Target, a CHRD domain-containing protein from Pseudomonadota: MKINGLLKIALSLGVIAGATSALADEVKVQLAGSQEVPPVATEARGAADLVVNSDMTVSGKVTTTGVAATMAHIHIGKAGTNGPIALGLIRGAEGEWLVGPGAGFTEAQYAAYKAGELYFNVHSAEHKGGEIRGQIVPPPAGAMSPRQNY

Starting minibinder, 69 residues: QRLSFEEFLENLVENLPPEYFEDFKDLKYLAQQLKEATRPAQRAYIKQAIAQFFEANREDLQKIWRKLQ

Predicted starting complex, target first:
């Protein structure tokens, strides 16, 4: 076996890995009452991680503090507007809300995601319309990360 | 015969009393999404989200059930 054979194997493995990593966005979101419409005065906060794959499957997590959350969702809406639910989140551990496994966007929802027109919303008994909110903004092109499920 | 989950859901949404329209509009959207979803994993996920909506709104669902009797 000559050096060329080992180089071809290494290049093949590198190409496969690189192609896989180009299929996902990783999005980080901060949630606060000031982003609600109308704004909500609250000490509650949230942080979310979302992975959006090019096949429109999604996964992720929202963690919250200072809120007795009853439900959590992703909605369709520009910043400053309210809109219909896109995805329900599933209750995880205390203060944790999950996106997936098995979650996915429709084509219309994926288009809304790419346009920055989706948002996280966390609801409470005191704020049925939402207590904390965070807009989902896609990363710039070329900022994509390897696929990760949270 | 007993109603399937999807038949029960459709019946609930179609007969929702008007005073619950706003508070249950997300359920109506989820029910529509379930009707439109074709991938089994996506359908299972939407069903789980609907079941969680039911649990979060159990008292209102009990009131609605009594009104539909």
């Amino acid at each position: 076996m000559k050096i060329n054979g080992l180089l071809k194997i290494a290049l093949s493995l590198g190409v496969i890995a690189g192609a896989t990593s180009a299929l996902a966005d990783e999005v980080k979101v901060q949630l606060a009452g000031s982003q609600e419409v109308p704004p909500v005065a609250t000490e509650a906060r949230g942080a979310a991680d979302l992975v959006v794959n090019s096949d429109m499957t999604v996964s992720g997590k929202v963690t919250t503090t200072g809120v007795a959350a009853t439900m959590a969702h992703i909605h369709i809406g520009k910043a400053g507007t309210n809109g219909p639910i896109a995805l329900g989140l599933i209750r995880g551990a205390e203060g944790e809300w999950l996106v997936g496994p098995g979650a996915g966007f429709t084509e219309a929802q994926y288009a809304a995601y790419k346009a920055g027109e989706l948002y996280f919303n966390v609801h409470s008994a005191e704020h049925k319309g939402g207590e904390i909110r965070g807009q989902i903004v896609p990363p710039p092109a070329g900022a994509m990360s390897p696929r990760q499920n949270y | 015969q007993r109603l399937s989950f999807e038949e029960f859901l459709e019946n609930l949404v179609e007969n929702l009393p008007p005073e619950y329209f706003e508070d249950f509009k997300d359920l109506k959207y989820l029910a529509q999404q379930l009707k439109e979803a074709t991938r089994p994993a996506q359908r299972a996920y939407i069903k789980q989200a609907i079941a969680q909506f039911f649990e979060a709104n159990r008292e209102d669902l009990q009131k609605i059930w009594r009104k539909l009797q």

The site spans target strands and loops, offering hydrophobic side chains (Met71, Ile85, Ile90), exposed backbone from Ile85 to Arg91, and the charged Lys128. The binder meets it mainly with helices 3 and 4. All structures and shifts in binding described here come from computation, and none has been checked by experiment. Each mutant is compared with the parent sequence, the best binder up to that point.

## Positions 26 and 52

What follows from changing aspartate 26 to asparagine and glutamine 52 to aspartate?

Predicted affinity falls steeply. In the parent sequence, Asp26 rests against target Ile85, while Gln52 hydrogen-bonds to the backbone of target Leu89 and Arg91. Aspartate is shorter and lacks glutamine's hydrogen-bond donor, a plausible cost, but the mutant cannot be placed reliably.

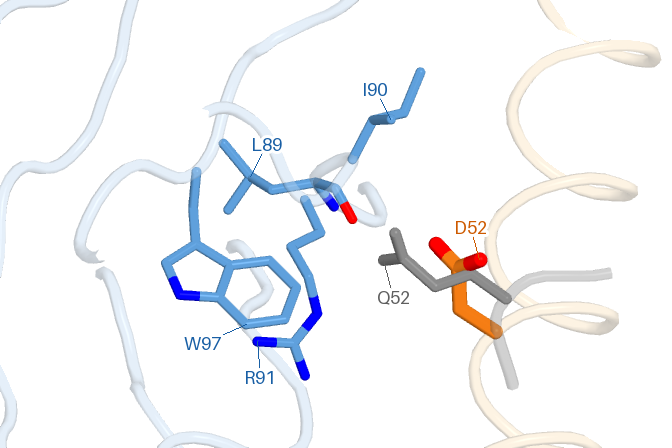
Glutamine 52 to aspartate near target Leu89, Ile90 and Arg91, with the old side chain gray, the new one orange and target residues blue. These views use one predicted model apiece and draw its polar contacts as dashes; the text goes by what most predictions agree on, which may be fewer bonds.

## Positions 45 and 52

How does the binder fare with tyrosine 45 to tryptophan and glutamine 52 to alanine?

It ranks far lower, with no dependable binding geometry. Alanine cannot make Gln52's hydrogen bonds, and tryptophan may crowd the spot where Tyr45 bonds to the backbone of target Gly88. Either substitution could be responsible.

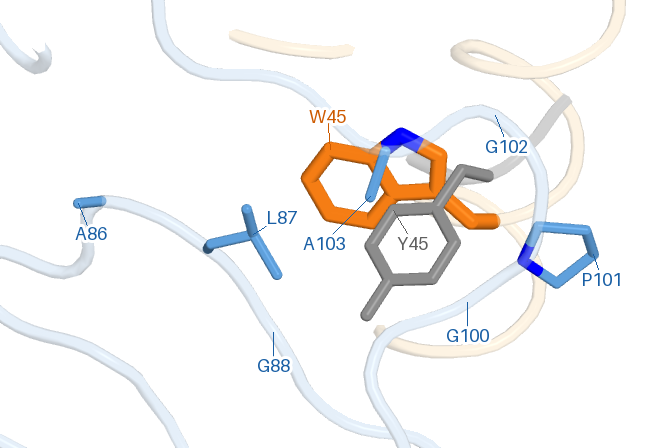
Tyrosine 45 to tryptophan beside target Gly88 and Gly100 to Ala103.

## Positions 29 and 49

What about tyrosine 29 to serine with alanine 49 to asparagine?

This mutant is predicted to bind more tightly and becomes the parent sequence. Tyr29 lay against target Pro84 and Ile85; serine still touches Pro84 and hydrogen-bonds to the Ile85 backbone. Asn49 adds a backbone bond to target Gly88, which alanine only touched. These bonds may outweigh losses elsewhere, including binder Asp23's salt bridge to target Lys128.

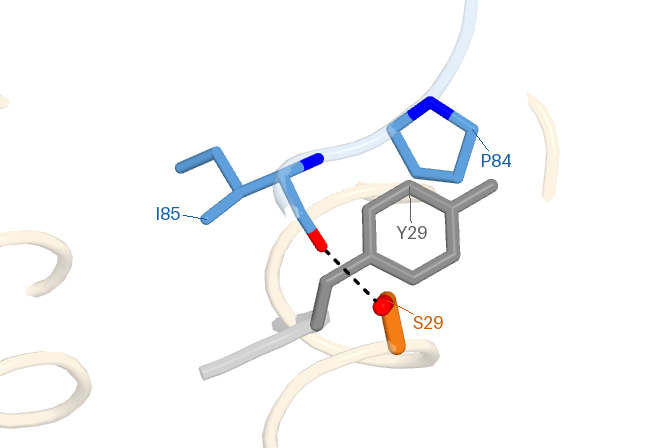
Tyrosine 29 to serine beside target Pro84 and Ile85.

## Positions 30 and 48

What do leucine 30 to asparagine and glutamine 48 to asparagine do?

The mutant scores far below the parent sequence, and its placement is uncertain. Leu30 only grazed target Ile85, while Gln48 leaned on target Ile90. Short, polar asparagines probably cover these hydrophobic side chains poorly and may also destabilize the helices.

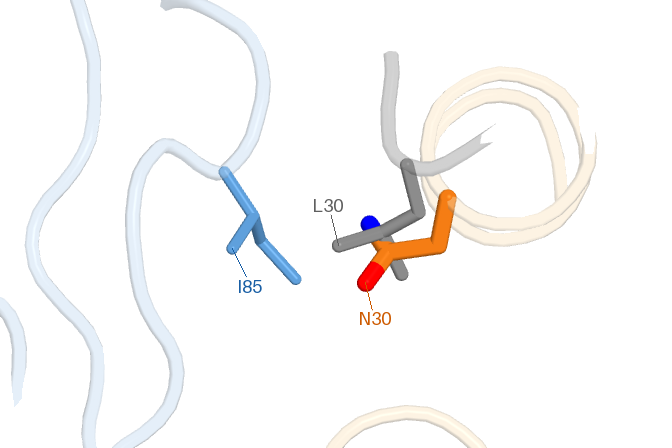
Leucine 30 to asparagine near target Ile85.

## Positions 26 and 39

How does aspartate 26 to alanine with arginine 39 to leucine compare?

It ranks lower. Asp26 bonded to the backbone of target Ile85, whereas Ala26 meets target Met71, and binder Ser29 also loses its Ile85 bond. Arg39 hardly reached the target, and leucine finds no lasting contact. Helix 3's lost bonds may contribute, but the two substitutions cannot be separated.

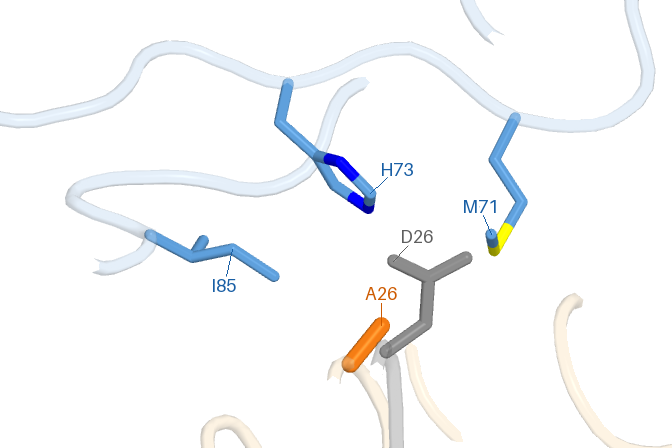
Aspartate 26 to alanine near target Met71, His73 and Ile85, with the old binder overlaid on the new pose.

## Positions 45 and 49

What happens with tyrosine 45 to glycine and asparagine 49 to tyrosine?

Predicted affinity drops sharply, and no convincing complex emerges. Both replaced residues hydrogen-bonded to the backbone of target Gly88. Glycine may loosen helix 4, and a ring at binder position 49 may not fit so near the strand.

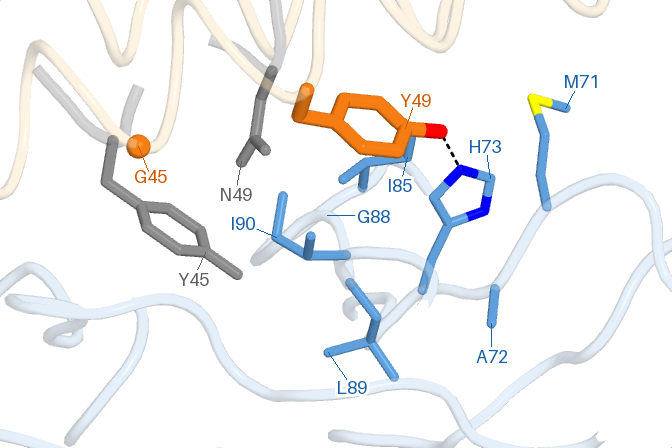
Tyrosine 45 to glycine and asparagine 49 to tyrosine near target Met71, Gly88 and Ile90.

## Position 45

What does tyrosine 45 to asparagine do?

Predicted affinity rises, and Asn45 is carried forward. Tyrosine spread across target Leu87, Gly88, Ile90 and the Gly100 loop; asparagine touches Gly100 and bonds to the Pro101 backbone. The binder shifts, bringing its Leu30 onto target Ile85 and letting its Asn49 and Gln52 bond to the backbone of target Leu89, though its Asp26 loses a bond. The smaller residue seems to let helix 4 settle more favorably.

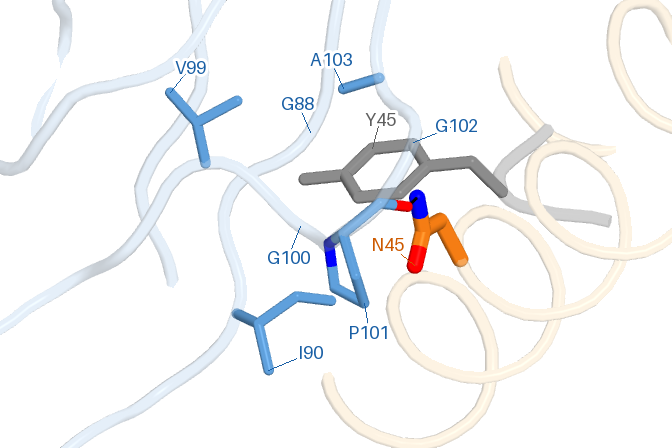
Tyrosine 45 to asparagine beside target Gly88, Ile90, Gly100 and Pro101.

## Positions 30 and 48 again

Where do leucine 30 to glutamine and glutamine 48 to leucine leave the binder?

It ranks about level, so the parent sequence stands. The new residues keep the same target partners, Ile85 and Ile90. As the pose shifts, binder Asn45 trades its bond to target Pro101 for one to Gly88, and gains and losses may simply cancel.

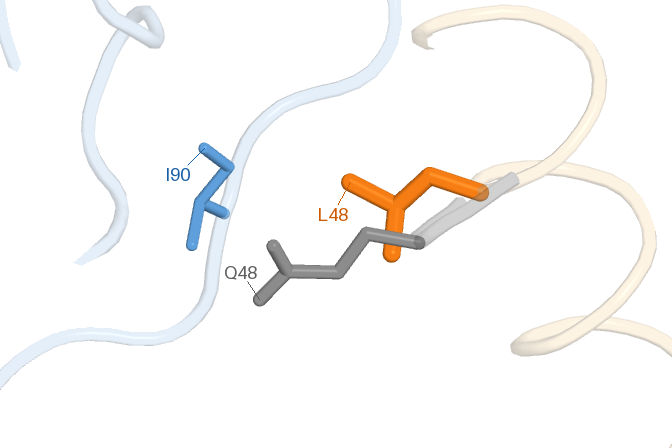
Glutamine 48 to leucine beside target Ile90.

## Positions 53 and 60

What is the effect of phenylalanine 53 to leucine and aspartate 60 to valine?

The mutant is predicted to bind much more weakly and has no trustworthy pose. Phe53 covered target Met71, and Asp60 formed a salt bridge with target Lys128. Valine removes that charge and leucine offers methionine less surface, so both could matter.

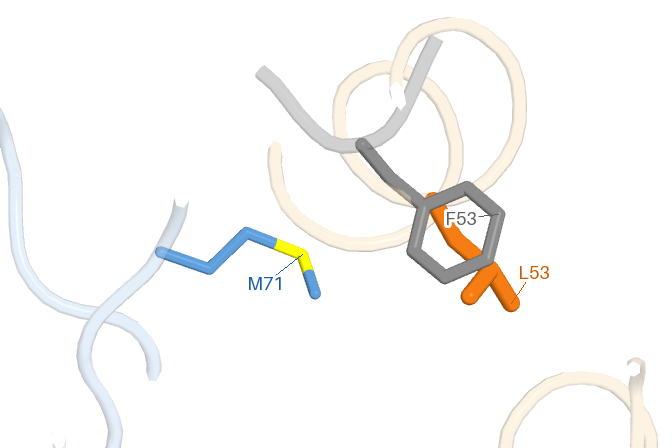
Phenylalanine 53 to leucine beside target Met71.

## Positions 26 and 48

How do aspartate 26 to glutamate and glutamine 48 to serine fare?

Together they score far below the parent sequence. Asp26 and Gln48 sat against target Ile85 and Ile90, respectively. Serine may be too short to reach Ile90, and glutamate may place its charge awkwardly, but there is no reliable structure to tell.

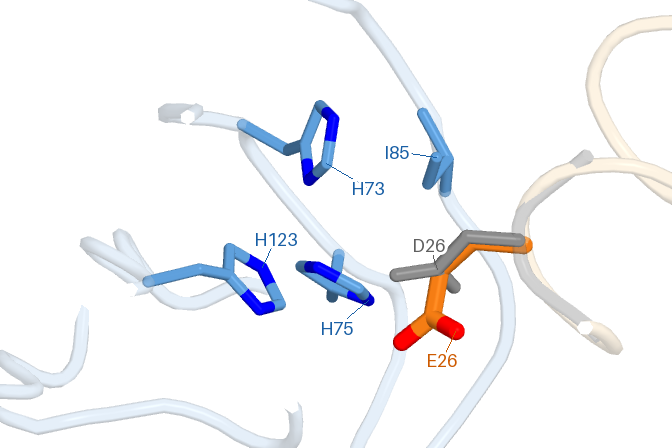
Aspartate 26 to glutamate near target His73, His75, Ile85 and His123.

## Positions 26 and 41

What comes of aspartate 26 to alanine with alanine 41 to glutamine?

Predicted affinity is essentially unchanged, and neither is kept. Ala26 nearly loses touch with target Ile85, while Gln41 rests on target Pro101, which alanine only brushed. Asp26 appears dispensable here, unless the new loop contact compensates.

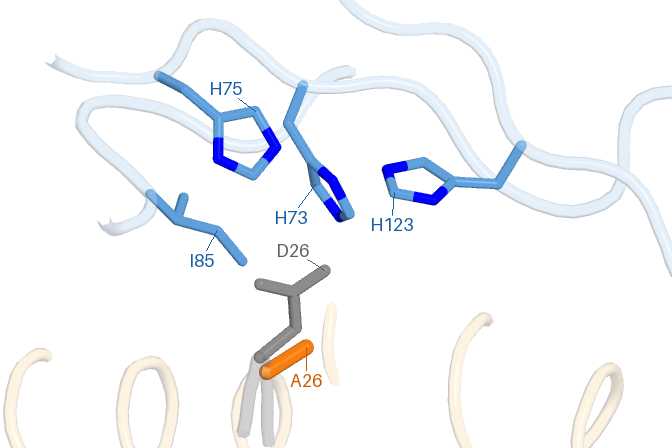
Aspartate 26 to alanine near target His73, His75, Ile85 and His123.

## Positions 45 and 56

What about asparagine 45 to glutamine with alanine 56 to glycine?

The mutant ranks far lower, with its binding mode unresolved. Asn45 bonded to the backbone of target Pro101, and Ala56 touched target Thr70 and Met71. A longer amide may miss that bond, while glycine gives up a methyl group and may weaken the helix.

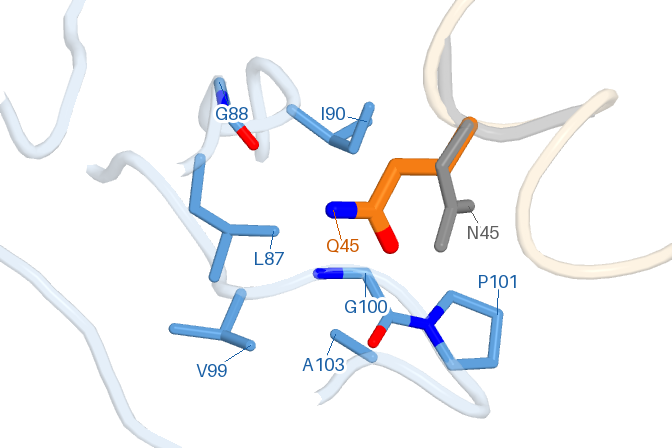
Asparagine 45 to glutamine near target Gly88, Gly100 and Pro101, with the mutant overlaid on the parent's pose.

## Positions 29 and 45

How does the binder respond to serine 29 to arginine and asparagine 45 to tryptophan?

There is a large fall in predicted affinity. The small parent residues hydrogen-bonded to the target backbone at Ile85 and Pro101. Bulky replacements probably disrupt that close approach, although the modelled complex is too uncertain to show it.

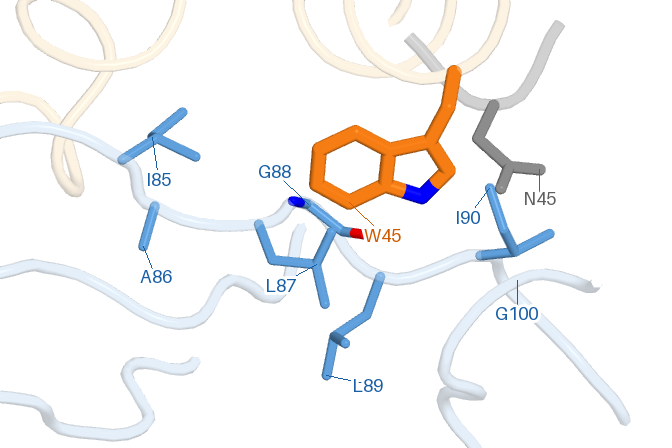
Asparagine 45 to tryptophan near target Gly88, Ile90 and Gly100, with the mutant overlaid on the parent's pose.

## Positions 33 and 48

What follows from glutamine 33 to leucine and glutamine 48 to isoleucine?

The mutant scores above the parent sequence and replaces it. Leu33 gives up glutamine's backbone bonds to target Ile85 and Ala86 for nonpolar contact with Ile85, while Ile48 stays on target Ile90. Binder Ser29 and Asn45 also gain packing against Ile85 and Ile90, respectively. Better burial of these isoleucines is a likely reason, though neither substitution is tested alone.

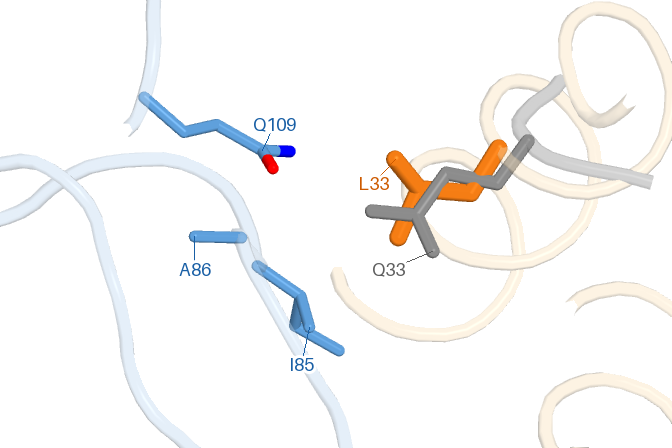
Glutamine 33 to leucine near target Ile85, Ala86 and Gln109.

## Positions 23 and 53

What do aspartate 23 to tyrosine and phenylalanine 53 to tryptophan bring?

Binding is predicted to be weaker. Tyr23 still touches target Lys128 but cannot form aspartate's salt bridge, and Trp53 meets target Met71 as phenylalanine did. The lost charge pair may be the cause, though the larger ring could contribute.

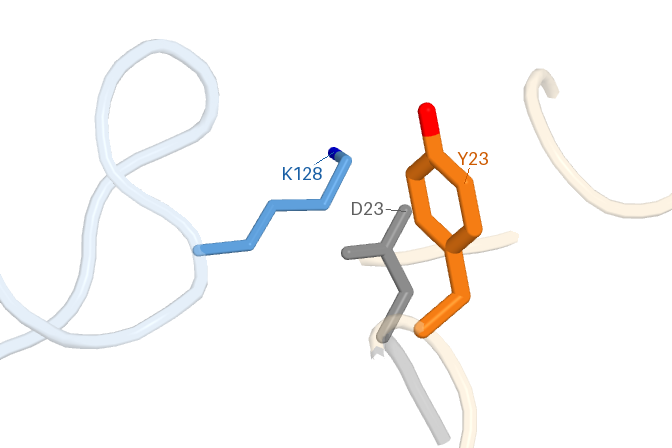
Aspartate 23 to tyrosine beside target Lys128.

## Position 60

How does aspartate 60 to glutamate compare?

It scores about the same and is not adopted. Glutamate preserves the salt bridge with target Lys128, while binder Asp23 loses its own. One acidic partner may be enough in this arrangement.

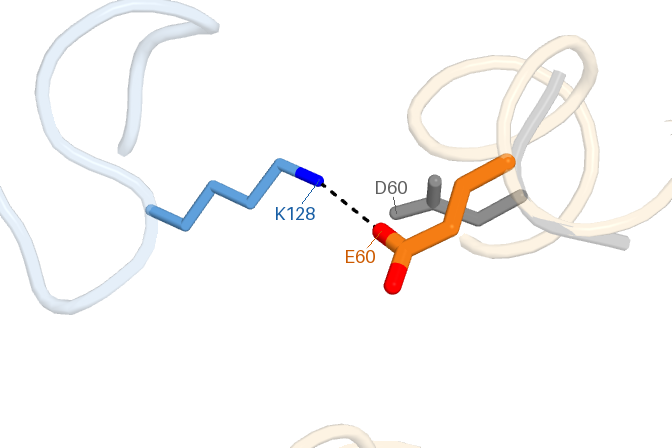
Aspartate 60 to glutamate beside target Lys128.

## The resulting binder

The best design overall: QRLSFEEFLENLVENLPPEYFEDFKDLKSLAQLLKEATRPAQRANIKINIAQFFEANREDLQKIWRKLQ

It ranks far higher than the start and carries tyrosine 29 to serine, glutamine 33 to leucine, tyrosine 45 to asparagine, glutamine 48 to isoleucine and alanine 49 to asparagine.

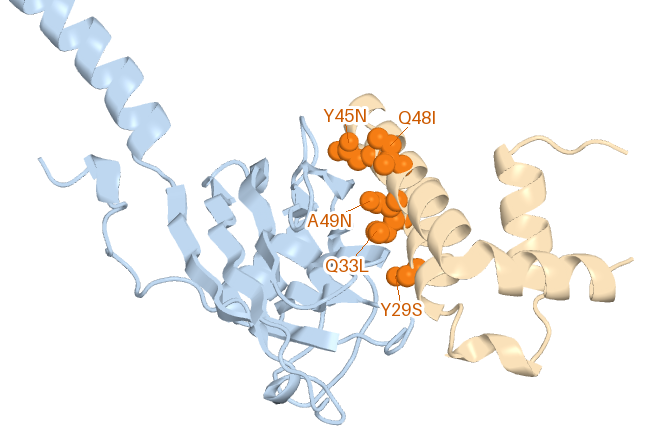
The final complex, with the target pale blue, the binder pale orange and side chains that differ from the start as orange spheres.

What does this target want from a binder?

The predictions favor compact polar side chains facing exposed target backbone: binder Ser29 at Ile85, Asn45 at Pro101 and Asn49 at Leu89, with the longer Gln52 reaching Leu89 and Arg91. They also favor nonpolar cover for the target's hydrophobic side chains, with binder Leu30 and Leu33 on Ile85, Ile48 on Ile90 and Phe53 on Met71. Acidic residues at binder positions 23 and 60 complement target Lys128.

They disfavor shortening binder residues 48 or 52, glycine in helix 4, tryptophan at 45, bulky replacements at 29 or 49, and uncharged replacements at 23 or 60. These warnings all come from paired substitutions, so the cost of each alone remains uncertain.